The target is the bacterial addiction module toxin RelE.

Target sequence: MWTLKLSPSAEKFYESLTGKHKNQMAHGFDRLVQNPYIGKMLKGDLRGYWSYRVGVYRIIYVIRQTEIIVEVLRIQHRKEVYEKFRR

Starting minibinder sequence: HLSKEERAAIRQEIKKLIGTVKSLGSKIDEILADPERANSEEGKKKVAKYQRAIAERVARVNELRALLQ

In silico complex, binder last:
Amino acid sequence: MWTLKLSPSAEKFYESLTGKHKNQMAHGFDRLVQNPYIGKMLKGDLRGYWSYRVGVYRIIYVIRQTEIIVEVLRIQHRKEVYEKFRR
Amino acid sequence: HLSKEERAAIRQEIKKLIGTVKSLGSKIDEILADPERANSEEGKKKVAKYQRAIAERVARVNELRALLQ
Repeated sequence: MWTLKLSPSAEKFYESLTGKHKNQMAHGFDRLVQNPYIGKMLKGDLRGYWSYRVGVYRIIYVIRQTEIIVEVLRIQHRKEVYEKFRR
Repeated sequence: HLSKEERAAIRQEIKKLIGTVKSLGSKIDEILADPERANSEEGKKKVAKYQRAIAERVARVNELRALLQ
């Protein structure tokens, strides 16, 4: 299993979730640490970032192969546009 | 109780496994960067094969790291 690391932004967003959405997100994290390649690699200027859909949200992350870490940079509503991300 | 030589061998094995994980990850990235390959049955099969190979090596790295604690 990979190690999960949440950015401060992603952690704050996750803490704000409740009920069904929080449970779905927790299961999403579990799936990513088992296999982070189940997401979609983003293209263009966002190449190197990955996205995984969890209900109405998406998880934006990077795969740090040397450390065997899945680093979640952001969790956002699925309809929001992608933004450049800090690494 | 592990000797210095045994610990060094374990660390060297972990390093080799991580190198292989990086290589397999690059192969997946290459396939997924090409939409035609990513959507093809051959491409999907290769991605799945590489994903399984990565998972096996990650599990082995975790086992070896536990021995060094």

Every structure and every change in binding described here comes from computation, not from measurement.

Round 1 makes the mutation Lys22Tyr in the binder's first helix, where the lysine only grazes the target's Gln65 and Thr66. The change is predicted to weaken binding, and the starting design remains the running best. The variant cannot be placed reliably on the target, so its contacts are unknown. A rigid aromatic ring may fit beside this target loop less easily than a flexible lysine.

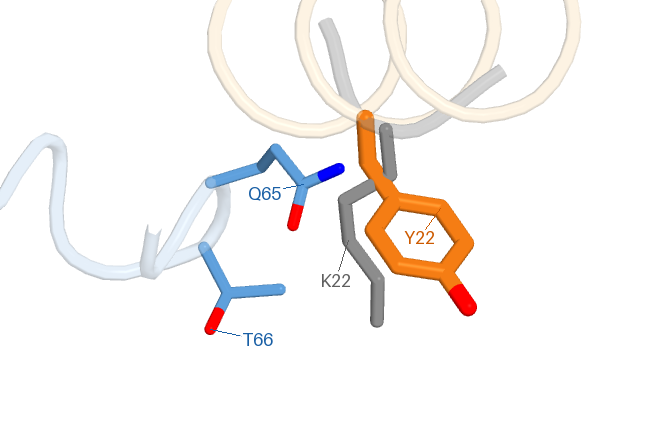
Lys22Tyr beside the target's Gln65 and Thr66, with the old side chain in gray, the new one in orange and target residues in blue. Only one of the repeated predictions is pictured each time, with dashes for its possible hydrogen bonds; the text follows the consensus of the predictions, so the two can differ.

Round 2 tries Lys45Arg+Gln51Met in the binder's third helix. Lys45 has no steady partner, while Gln51 lies against the target's Tyr37 and hydrogen-bonds to its backbone. Predicted binding is weaker, and the pair is dropped. No dependable model of the complex emerges. Methionine cannot replace the amide's hydrogen bond, which is a plausible cause, although the two mutations are not separated here.

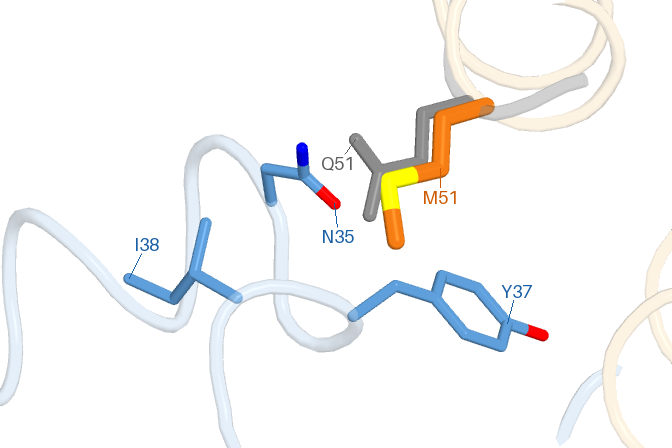
Gln51Met with the target's Asn35, Tyr37 and Ile38.

In round 3, Asp29Glu+Val58Met alters both helices. The binder's Asp29 touches the target's Met41, and its Val58 nestles among the target's Met1, Trp2 and Ile68. The combination is predicted to be deleterious and is not kept. Its binding geometry is uncertain. A long methionine might crowd a hydrophobic patch that accommodates compact valine, but either mutation could be responsible.

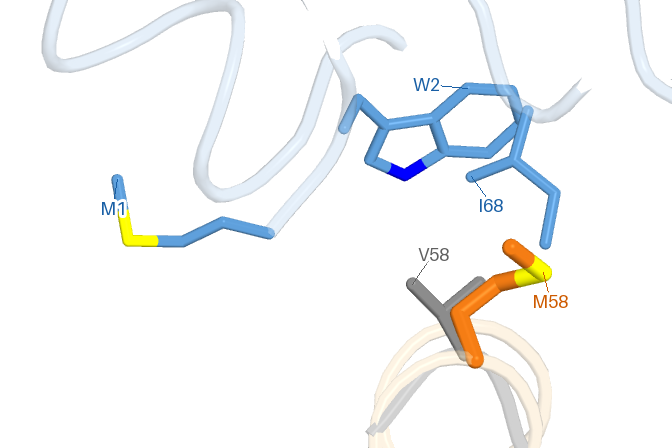
Val58Met overlaid on the earlier design's pose, with the target's Met1, Trp2 and Ile68.

Round 4 puts Asn62Trp+Arg65Lys near the end of the binder's third helix. Asn62 hydrogen-bonds to the backbone of the target's Met1, and Arg65 brushes the target's Thr66 and Glu67. Together the mutations are predicted to destabilize the complex, so both are discarded. The new contacts are unresolved, but exchanging a small amide for a bulky indole could cost the hydrogen bond, and lysine offers fewer donors than arginine.

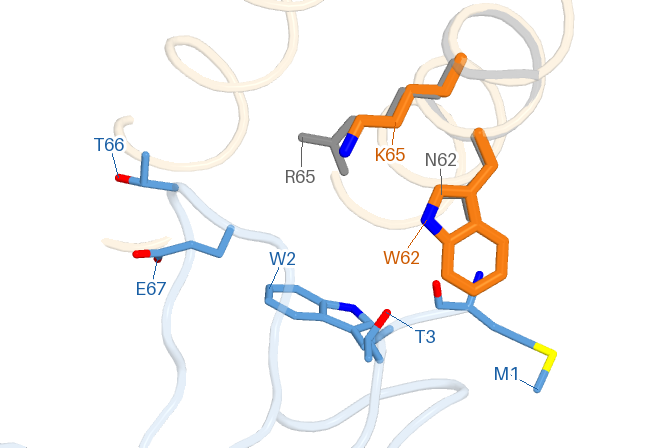
Asn62Trp+Arg65Lys overlaid on the earlier design's pose, near the target's Met1, Trp2, Thr66 and Glu67.

Round 5 tests Lys22Pro, replacing the binder lysine that skims the target's Gln65 and Thr66. This is predicted to weaken binding, and lysine stays. The variant has no trustworthy placement. Proline lacks the backbone NH that a helix uses for hydrogen bonding, so it may distort this stretch facing the target.

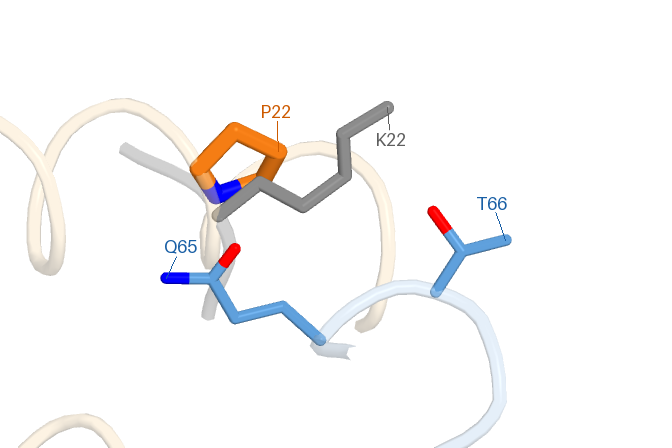
Lys22Pro superimposed on the earlier design's pose, beside the target's Gln65 and Thr66.

Round 6 combines Ile18Glu+Asn62Val. Ile18, in the binder's first helix, rests on the target's Thr66, and the binder's Asn62 bonds to the backbone of the target's Met1. The pair is predicted to be neutral, leaving the running best unchanged. The modelled binder, however, sits differently: its Glu18 meets the target's Asp45 and Leu46, and its Val62 meets the target's Leu42 and Arg58. Repulsion between the glutamate and the nearby aspartate may limit this arrangement. Because the pose has changed, the result does not show that the original interface tolerates either mutation.

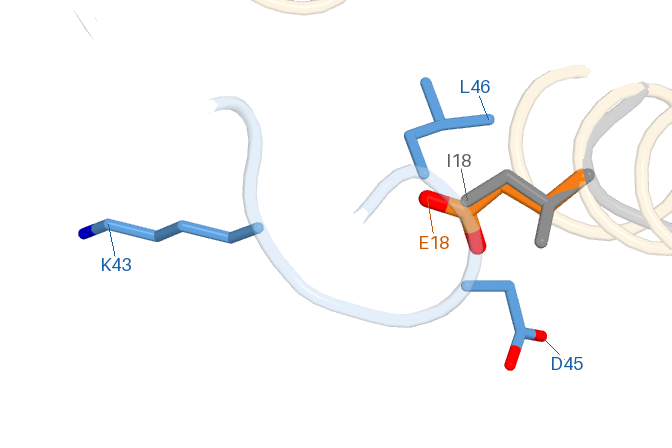
Ile18Glu with the old binder overlaid on the new pose, near the target's Lys43, Asp45 and Leu46.

Round 7 makes Gln51Arg alone, at the binder glutamine that contacts the target's Tyr37 and bonds to its backbone. Predicted binding is much weaker, and the mutation is rejected. Where the arginine would settle is unclear. It can donate hydrogen bonds, but its longer, charged side chain probably cannot reproduce the fit of a neutral amide.

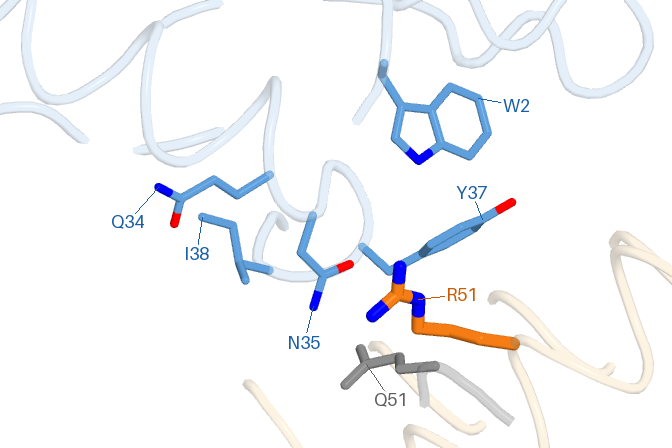
Gln51Arg among the target's Trp2, Gln34, Asn35, Tyr37 and Ile38.

In round 8, Gln51Lys+Val61Leu replaces the same glutamine along with a third-helix valine that touches the target's Ile68. The pair is predicted to be strongly deleterious and is set aside. With no reliable structure, the reason is a guess: lysine may share arginine's difficulty, and the larger leucine may add a cost of its own.

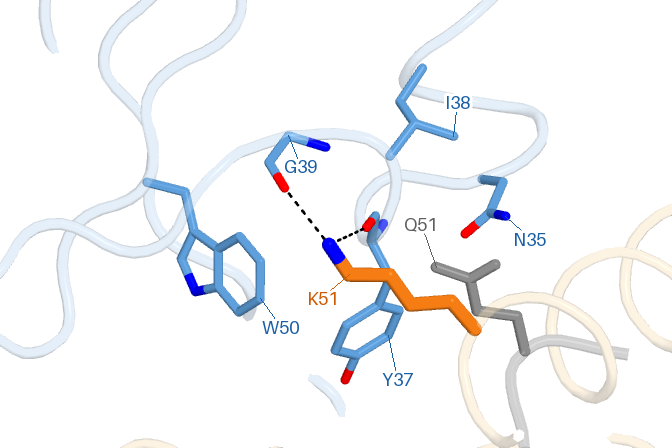
Gln51Lys with the target's Asn35, Tyr37, Ile38, Gly39 and Trp50.

Round 9 tries Ile18Leu, at the binder's contact with the target's Thr66. The swap is predicted to destabilize the complex, so isoleucine is retained. No new contacts can be assigned with confidence. The two residues are isomers of similar hydrophobicity, which suggests that the position of the side-chain branch matters here.

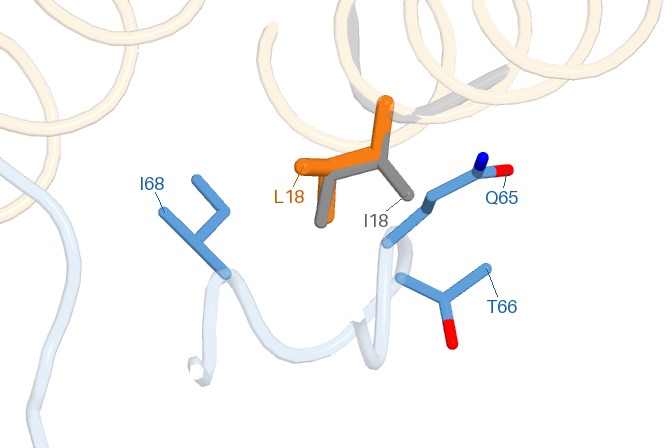
Ile18Leu beside the target's Gln65, Thr66 and Ile68.

Round 10 places Leu17Pro+Asp29Leu in the binder's first helix. Leu17 makes no lasting contact with the target, while Asp29 lies against the target's Met41. The pair is predicted to strengthen binding greatly and becomes the running best.

The binder's Leu29 now rests on the target's Trp50, whereas Pro17 still has no steady partner. Other contacts shift too. The binder's Val21 gains the target's Trp2, and its Gln51 leaves the target's Tyr37 to hydrogen-bond with the backbone of the target's Gln34. Leucine plausibly suits the indole ring better than a short, charged aspartate does, and proline may reshape the helix, but neither mutation can be credited alone.

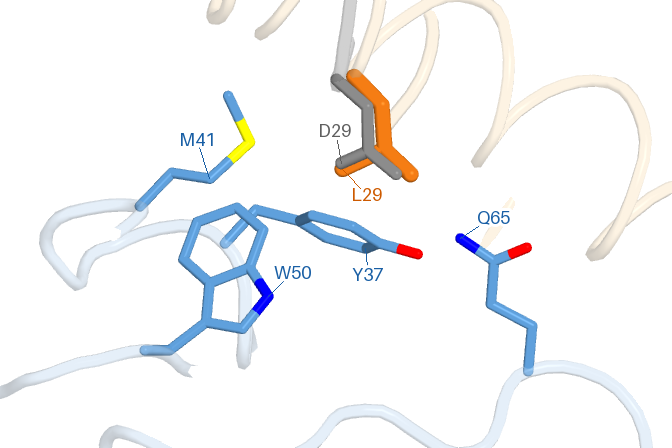
Asp29Leu with the target's Tyr37, Met41, Trp50 and Gln65.

Round 11 adds Gln51Tyr+Val58Tyr to this design. The binder's Gln51 now touches the target's Asn35 as well as bonding to Gln34, and its Val58 still meets the target's Met1, Trp2 and Ile68. Predicted binding is far weaker, and neither tyrosine is kept. The complex is poorly defined, perhaps because two large rings cannot fit where smaller side chains sit close to the target.

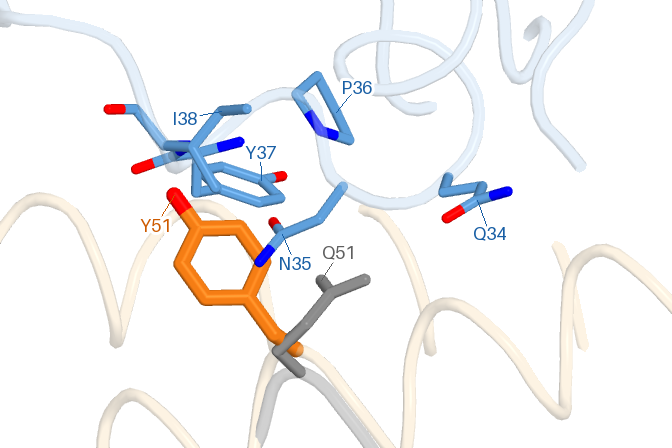
Gln51Tyr overlaid on the earlier design's pose, along the target's Gln34 to Ile38.

Round 12 tests Gln51Met by itself, at the binder's contact with the target's Gln34 and Asn35. It is predicted to destabilize the complex severely, so glutamine stays. The methionine lies against the target's Asn35 and Tyr37 but makes no hydrogen bond to Gln34. Since a side chain of similar size still reaches the target, the missing bond is the likeliest explanation: nonpolar contact apparently cannot make up for it.

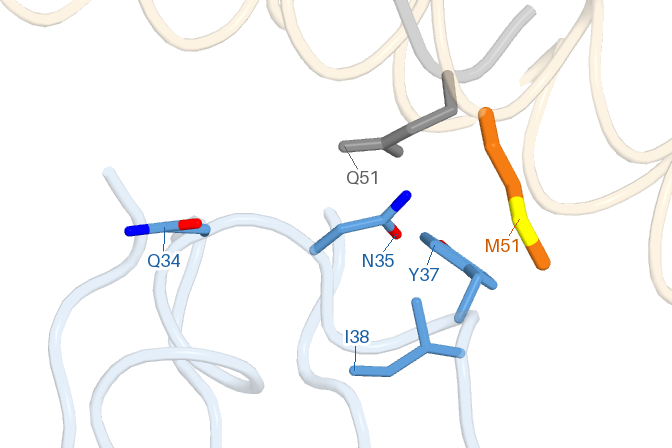
Gln51Met with the target's Gln34, Asn35, Tyr37 and Ile38.

Round 13 makes Ser26Leu+Gln51Val. Ser26, in the binder's first helix, just reaches the target's Gln65, while the glutamine engages the target's Gln34 and Asn35. The pair is predicted to weaken binding sharply and is dropped. No clear pose results. Valine is short and has no side-chain donor, which could account for the loss, though the leucine's share is unknown.

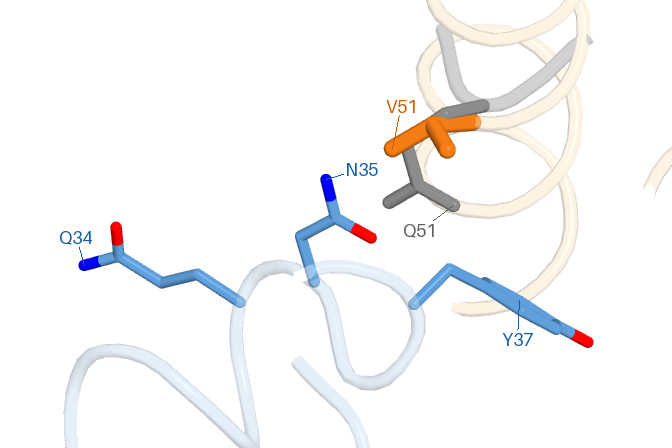
Gln51Val superimposed on the earlier design's pose, near the target's Gln34, Asn35 and Tyr37.

In round 14, Ile18Phe puts an aromatic ring where the binder's isoleucine meets the target's Thr66. The mutation is predicted to be highly deleterious, and the running best stands. The ring's contacts cannot be established. Taken with round 9, this suggests that the target loop favors isoleucine's shape over hydrophobic bulk in general.

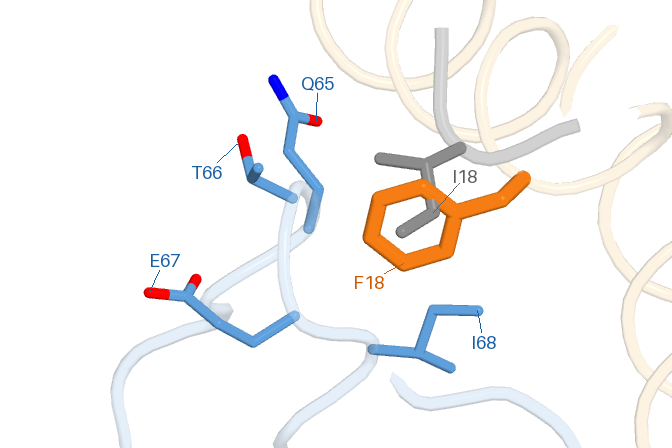
Ile18Phe beside the target's Gln65, Thr66, Glu67 and Ile68.

Round 15 tries Leu32Ala+Gln51Leu. Leu32, late in the binder's first helix, leans on the target's Trp50, and the glutamine bonds to the target's Gln34 and touches Asn35. Predicted binding is much weaker, so both mutations are discarded. The variant's placement is uncertain. Alanine probably gives up contact with the tryptophan and leucine cannot supply the hydrogen bond, but these costs cannot be told apart.

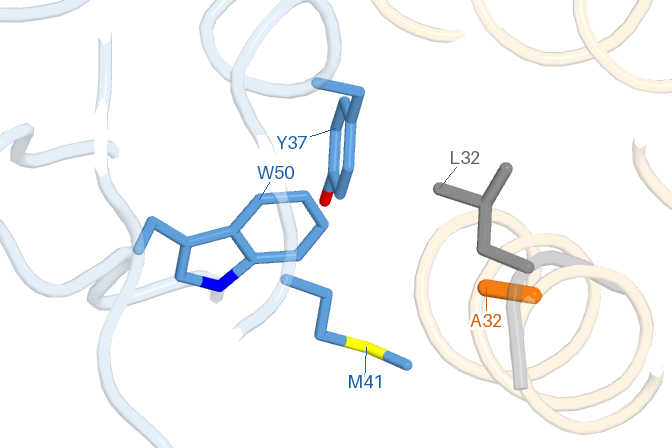
Leu32Ala overlaid on the earlier design's pose, with the target's Tyr37, Met41 and Trp50.

Round 16 introduces Ser3Pro+Glu56Lys, in the binder's opening loop and third helix respectively. Neither original residue touches the target consistently. The pair is predicted to be beneficial and is carried forward as the running best. The new residues have no steady target partners either, so contacts do not explain the gain. A stiffer loop or a changed surface charge might contribute.

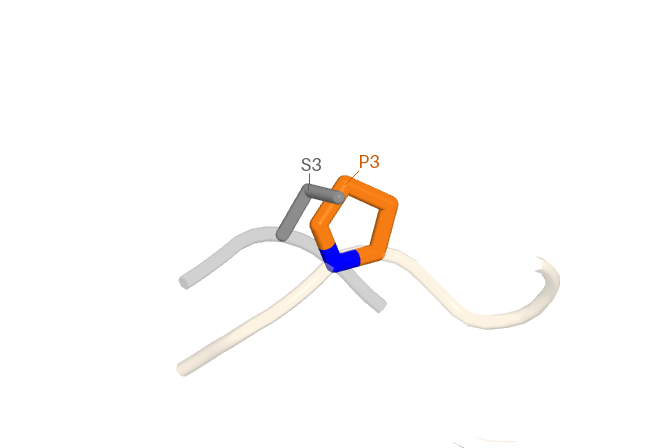
Ser3Pro, with no target residue close enough to be drawn.

Round 17 combines Ser26Ala+Gln51Met. The binder's Ser26 now lacks a regular target contact, while its Gln51 keeps the bond to the target's Gln34 and the contact with Asn35. The mutations are predicted to destabilize the complex greatly and are not kept. The alanine finds no steady partner, and the methionine again meets the target's Asn35 and Tyr37 without a hydrogen bond. Given round 12, losing the glutamine is probably enough to explain this.

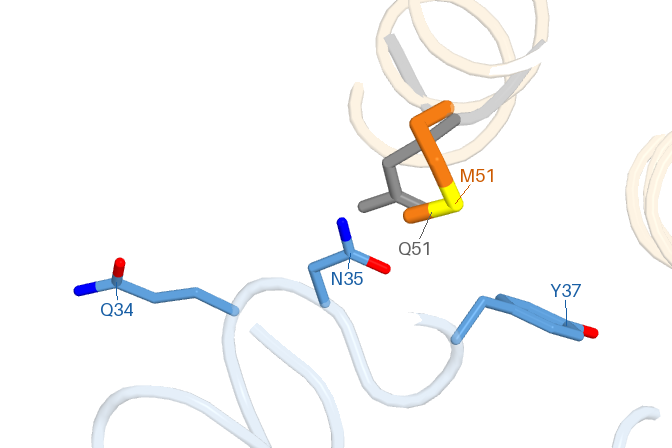
Gln51Met near the target's Gln34, Asn35 and Tyr37.

Round 18 makes Leu29Glu, replacing the binder leucine that rests on the target's Trp50. It is predicted to strengthen binding and becomes the running best. The glutamate touches both the target's Met41 and Trp50, where aspartate and leucine each reached only one of them. Its methylene groups may provide nonpolar contact while the carboxylate stays near water. Glutamate also appeared here in round 3, but alongside Val58Met and without the mutations kept since, so a rejected pair need not rule out each of its members.

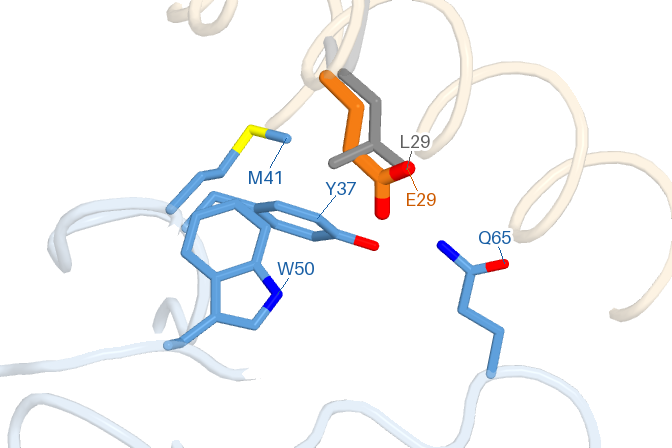
Leu29Glu with the target's Tyr37, Met41, Trp50 and Gln65.

The best design overall carries Ser3Pro+Leu17Pro+Asp29Glu+Glu56Lys relative to the start. Its predicted binding is far stronger, and its interface is modelled with confidence.

Final sequence: HLPKEERAAIRQEIKKPIGTVKSLGSKIEEILADPERANSEEGKKKVAKYQRAIAKRVARVNELRALLQ

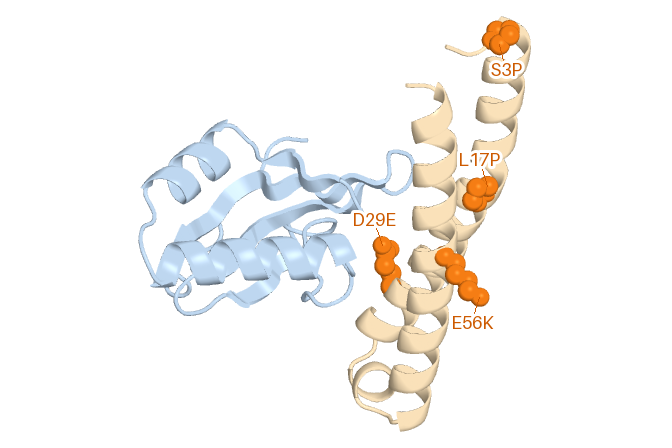
The whole final complex, with the target in pale blue, the binder in pale orange and side chains that differ from the start as orange spheres.

Against this target, the predictions favor a binder that combines closely fitted aliphatic side chains with hydrogen bonds to the target's backbone. On the binder's first helix, Ile18 meets the target's Thr66, Val21 the target's Trp2 and Ile68, and Leu32 the target's Trp50. The binder's Ile28 and Ile54 share the target's Tyr37, and its compact Val58 sits among the target's Met1, Trp2 and Ile68. At binder position 29, glutamate spanning the target's Met41 and Trp50 is preferred to leucine.

The binder's Gln51, Asn62 and Arg65 supply the hydrogen bonds, to the backbones of the target's Gln34, Met1 and Glu67 respectively. The case for a neutral amide at position 51 is the strongest, since every variant replacing it has weaker predicted binding. The predictions also argue against leucine or phenylalanine at binder position 18 and tyrosine or proline at 22. More tentatively, because these were changed only in pairs, they disfavor larger side chains at 58 and 62 and a shortened one at 32.